Q: The target is an M15 family peptidase from Actinomycetota.

Target sequence: MRAATSLRLTAVAASAAAACALAPAAMAGYTSGIAQITTAERKAMTPSAWRKGCPVGLDDLRAVRVTHRTFGGGEATGTLVVHEDVAPAVARIFRSLHRDGVPVRKIEPIEKYKGSDFDSIEADNTSAFNCRKATGSGRWSNHAYGTAIDINPIENPWVEPGGVVYHTASRPFVKRTPRPGMAVEGGVLVRAFDREGWKWGGRWSGTKDYQHFSADGG

Starting minibinder sequence: MKKLTRKEREINWYKNQLVKILKFLGFSAKEVSEASKLTFEELKRGYNLWTKDGMTAEEAIEKVKEDNQ

A: All structures and binding effects here are model predictions, so experiments might show something different.

Q: What do the binder mutations Phe24Ile and Asp53Leu do together?

A: They bring a large predicted loss. In the starting binder, Phe24 on helix 1 lies against the target's Gly136, Ser137 and Gly138, while Asp53 on helix 3 forms a salt bridge with target Arg51. Isoleucine lacks the flat ring and leucine lacks the charge. Either could matter, but the design cannot be placed reliably on the target, so its contacts are unknown.

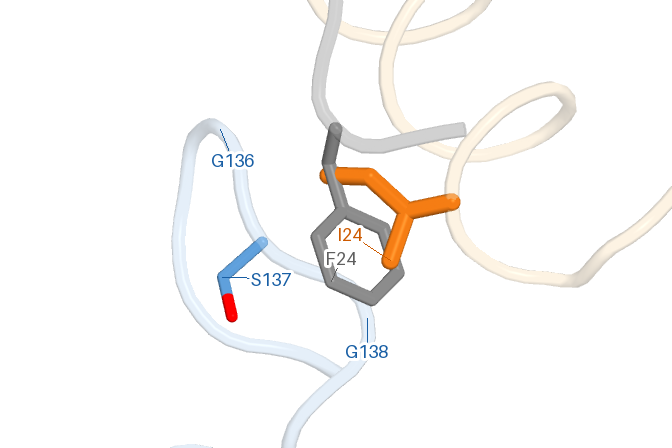
Phe24Ile beside target Gly136, Ser137 and Gly138, with the old side chain gray, the new one orange and target residues blue. Dashes in these pictures mark polar contacts in a single prediction; the text follows the consensus of the predictions, so the two can differ.

Q: How about Tyr47Glu with Met55Tyr?

A: Predicted affinity falls sharply, and no dependable binding geometry emerges. Binder Tyr47 on helix 3 only grazes target Asp117, Arg132 and Thr135, and Met55, in a binder loop, brushes target Lys133. Such light contacts hardly explain the result, though a glutamate near target Asp117 might be repelled.

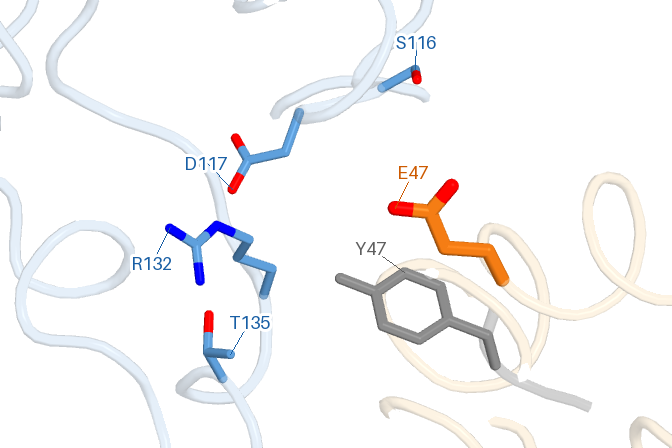
Tyr47Glu with target Ser116, Asp117, Arg132 and Thr135.

Q: And Arg6Lys with Lys20Gly, both on helix 1?

A: Predicted binding is much weaker. In the baseline, binder Arg6 pairs with target Asp119, while binder Lys20 pairs with target Glu160 and rests against Thr135. The new arrangement is uncertain. Lysine preserves the charge at position 6, whereas glycine removes it at 20 and tends to destabilize helices, but the two effects cannot be separated.

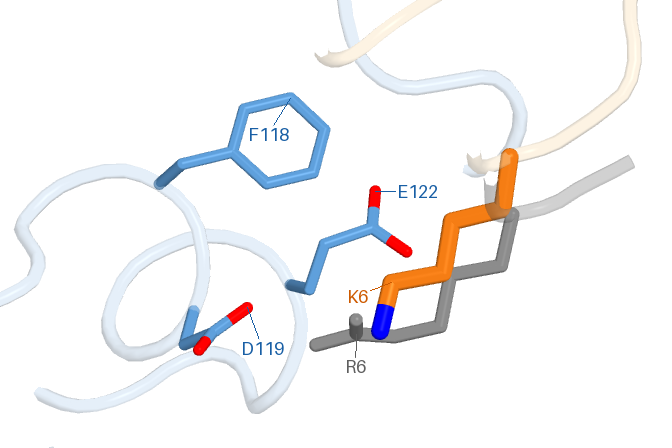
Arg6Lys with target Phe118, Asp119 and Glu122.

Q: What happens with Arg9Leu and Glu10Met?

A: The pair is expected to reduce affinity greatly. Both original residues lie on helix 1 against target Phe118. Binder Arg9 also forms a salt bridge with target Glu122, while binder Glu10 sits near the like charge of target Asp119. Hydrophobic replacements might seem to suit the phenylalanine, yet they yield no trustworthy complex, leaving the cause unclear.

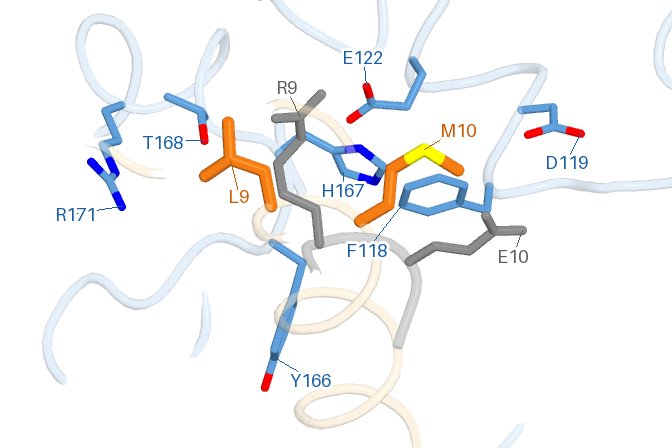
Arg9Leu and Glu10Met overlaid on the baseline's pose, near target Phe118, Asp119, Glu122 and Thr168.

Q: What about Phe24Met alone?

A: It is predicted to impair binding severely. The binder gives up the ring that covers target Gly136 through Gly138, and where the methionine would settle is unresolved. In this sequence context, a flexible chain may hold that loop less well than a rigid ring.

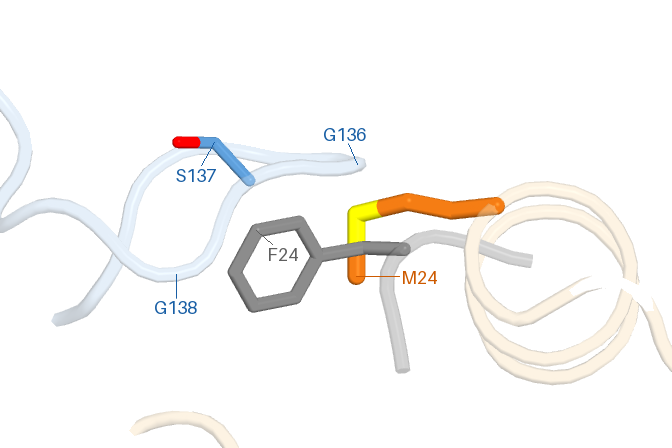
Phe24Met beside target Gly136, Ser137 and Gly138.

Q: How do Thr51Gln and Asp53Gln on helix 3 fare?

A: Predicted affinity falls, so the starting sequence remains the baseline. Binder Thr51 shares a backbone-to-backbone hydrogen bond with target Lys133, which glutamine could in principle keep. Neutral Gln53, however, cannot reproduce the salt bridge to target Arg51. That is a possible cause, with no reliable placement to confirm it.

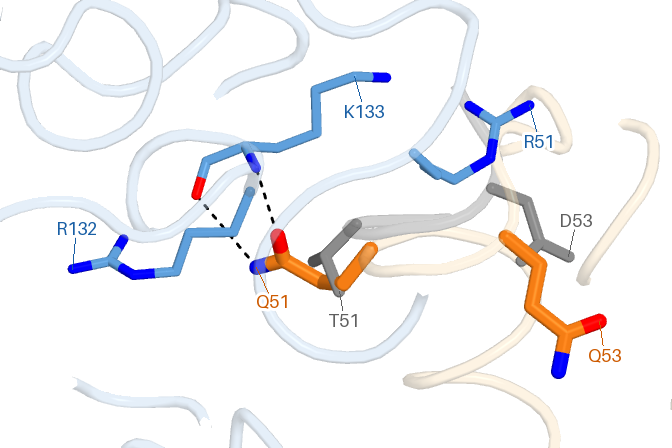
Thr51Gln and Asp53Gln with target Arg51, Arg132 and Lys133.

Q: What comes of Asn16Ala with Thr51Ser?

A: A large predicted gain makes this design the baseline. On helix 1, Ala16 still touches target Tyr166 but gives up asparagine's hydrogen bond to it. Binder Ser51 keeps the backbone bond to target Lys133. Elsewhere, binder Arg6 adds packing and a salt bridge with target Glu122, and binder Lys20 trades contact with target Thr135 for Trp158. Smaller side chains may let the binder seat better, and alanine favors helices, but neither mutation can be credited alone.

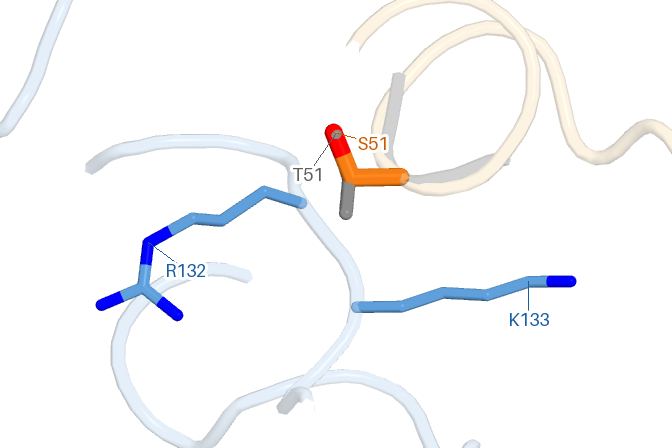
Thr51Ser with target Arg132 and Lys133.

Q: On that baseline, what do Phe24Met and Ser33Lys do?

A: Predicted binding is stronger, and both carry forward. Binder Phe24 here reaches only target Ser137 and Gly138, whereas Met24 spans Thr135 through Gly138. Binder Tyr47 and Trp50 lose contact with target Thr135 and Ala134, respectively. Position 33, on helix 2, has no lasting target contact before or after. Since Phe24Met alone gives a large predicted loss in the starting binder, its effect probably depends on the earlier mutations or on Lys33.

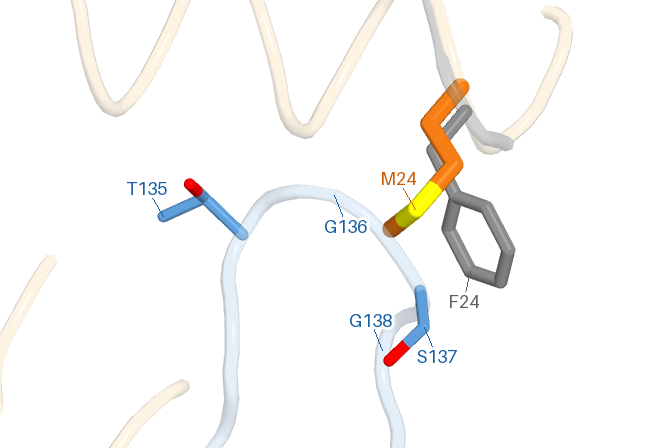
Phe24Met with target Thr135, Gly136, Ser137 and Gly138.

Q: What is the effect of Trp50Leu?

A: It is expected to reduce affinity. The tryptophan on helix 3 spreads across target Lys133, Thr135 and Gly138, while leucine just skims Lys133. Binder Ile21 also loses its contact with target Thr135. This loop seems to need a broad surface that a smaller hydrophobic residue cannot supply.

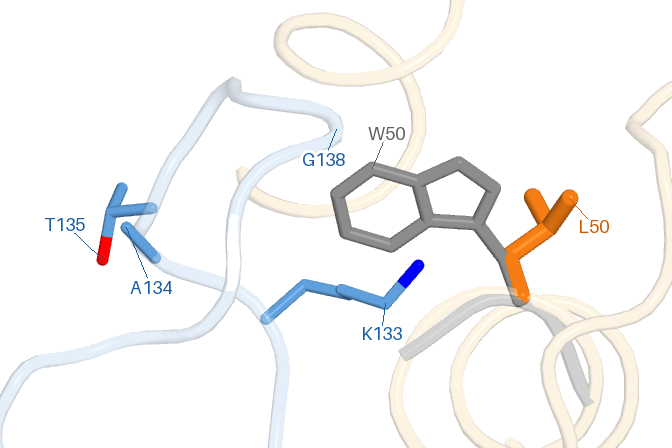
Trp50Leu with target Lys133, Ala134, Thr135 and Gly138.

Q: And Met24Glu together with Ser51Asp?

A: Predicted affinity falls steeply. Binder position 24 lets go of target Thr135 through Gly138, and position 51 loses its backbone bond to target Lys133. The binder shifts: its Arg9 and Asn12 pick up target Tyr166, its Trp13 exchanges target Asp117 for Ile121, and its Ile21 and Trp50 lose loop contacts. Burying a carboxylate against this loop may cost too much lost hydration, though either mutation could be responsible.

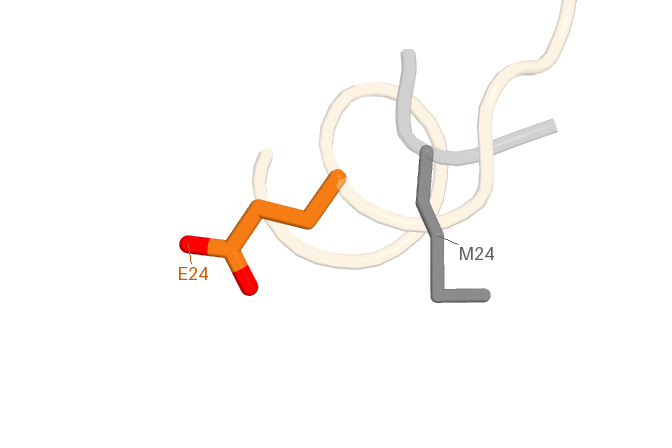
Met24Glu, with the baseline binder overlaid on this design's pose.

Q: What does Arg9Met do?

A: Predicted binding is essentially unchanged, and the baseline keeps Arg9. Methionine loses the salt bridge to target Glu122 but, like arginine, lies against target Phe118, His167 and Thr168. This suggests that packing by a long side chain matters more here than charge. The earlier leucine is no clean comparison, since it comes with Glu10Met on a different baseline.

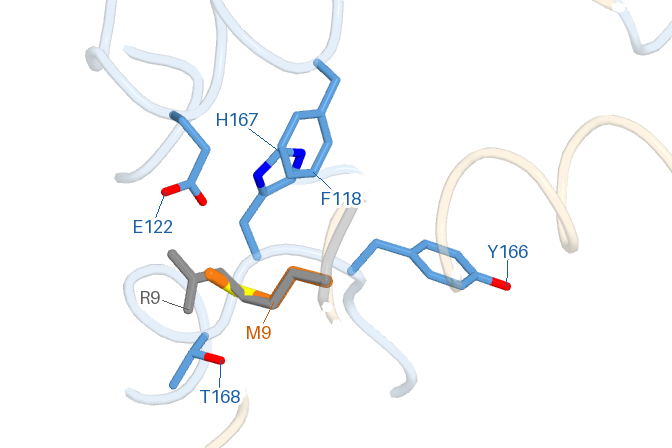
Arg9Met with target Phe118, Glu122, Tyr166, His167 and Thr168.

Q: How about Gln17Tyr with Trp50Glu?

A: The result is a large predicted loss. On helix 1, Tyr17 touches target Thr135 just as glutamine does. Binder Glu50 gains a salt bridge to target Lys133 but surrenders tryptophan's packing across the loop, and neighboring contacts rearrange. Together with Trp50Leu, this suggests that a charge pair cannot replace the ring, although Tyr17 may contribute too.

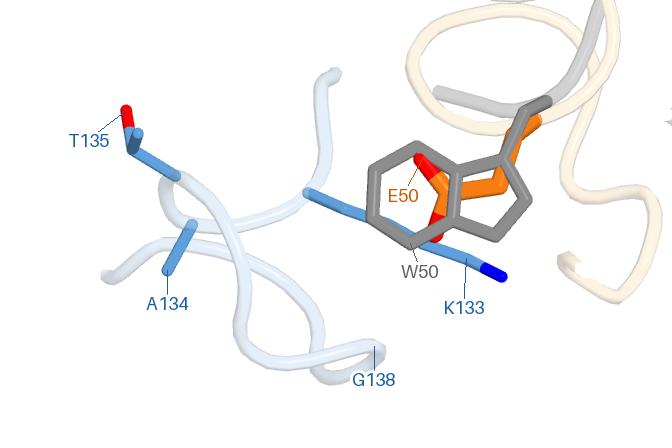
Trp50Glu with target Lys133, Ala134, Thr135 and Gly138.

Q: What happens with Leu25Ala?

A: Predicted affinity rises, and the mutation joins the baseline. Neither residue at this helix 1 position makes sustained contact with the target. Binder Trp50 regains target Ala134, while binder Met24 loses target Gly136. These small changes do not clearly explain the result; altered packing within the binder is one possibility.

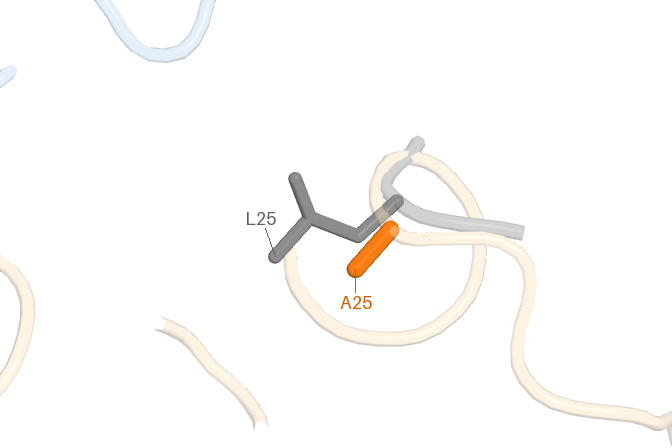
Leu25Ala on the binder, with no target residue near enough to show.

Q: And Lys52Trp?

A: It is predicted to impair binding. Lys52 on helix 3 makes hydrogen bonds to target Asn130 and the backbones of target Ser48 and Gly115. Tryptophan instead leans on target Arg51 and Gly115 and bonds to that arginine through its own backbone, while binder Asp53 loses its salt bridge. This polar site appears better suited to lysine's slender chain and amino group.

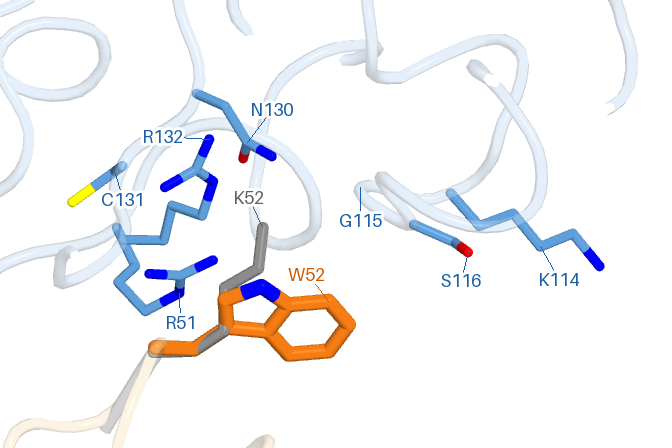
Lys52Trp near target Arg51, Gly115, Asn130 and Arg132.

Q: What do Lys20Leu and Lys52Tyr do together?

A: Predicted binding is weaker, so neither is kept. Binder Leu20 touches target Thr135 in place of the salt bridge to Glu160. Binder Tyr52 retains a hydrogen bond to the backbone of target Gly115, rests on target Arg51 and Arg132, and bonds to Arg51 through its backbone. The bonds to target Ser48 and Asn130 disappear, as does binder Asp53's salt bridge. Added packing again seems a poor trade for polar contacts, though each mutation's share is unknown.

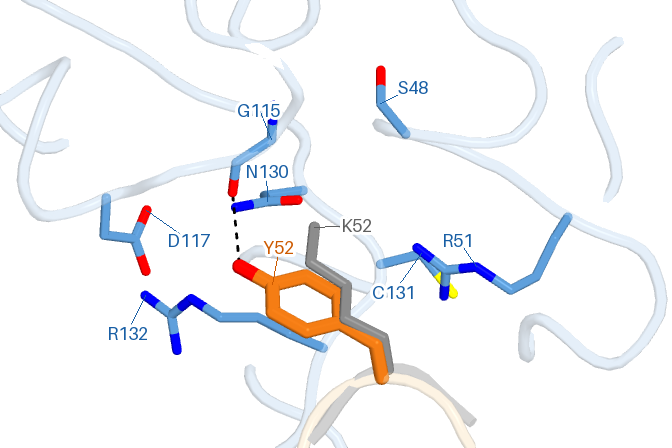
Lys52Tyr near target Ser48, Arg51, Gly115, Asn130 and Arg132.

Q: Which design is best overall?

A: The one carrying Asn16Ala, Phe24Met, Leu25Ala, Ser33Lys and Thr51Ser. Its predicted binding is much stronger than the starting binder's, and its interface is modelled with confidence.

Its sequence is: MKKLTRKEREINWYKAQLVKILKMAGFSAKEVKEASKLTFEELKRGYNLWSKDGMTAEEAIEKVKEDNQ

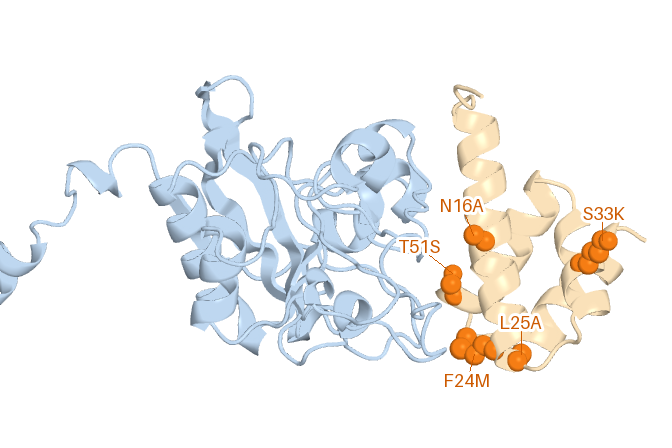
The final complex, with the target pale blue, the binder pale orange and side chains that differ from the start as orange spheres.

Q: What does this target want from a binder?

A: On helix 1, the predictions favor packing around target Phe118 and Tyr166. Binder Trp13 spans both, flanked by a long side chain at 9, arginine or methionine, and a small alanine at 16. Positive charges at binder positions 6 and 20 meet target Asp119 and Glu160, although neither is tested alone.

Along the target loop from Lys133 to Gly138, they favor broad, uncharged coverage from binder Trp50, supported by Gln17, Ile21 and, in this context, Met24, with a small Ser51 making the backbone hydrogen bond. Beside it, binder Lys52 donates hydrogen bonds and Asp53 pairs with target Arg51. Away from the interface, alanine is preferred to leucine at binder position 25.

The predictions argue against shrinking binder Trp50 or putting an aromatic ring at 52. Less directly, from paired mutations, they discourage acidic residues at 24, 47, 50 and 51, and removing the charges at 20 and 53.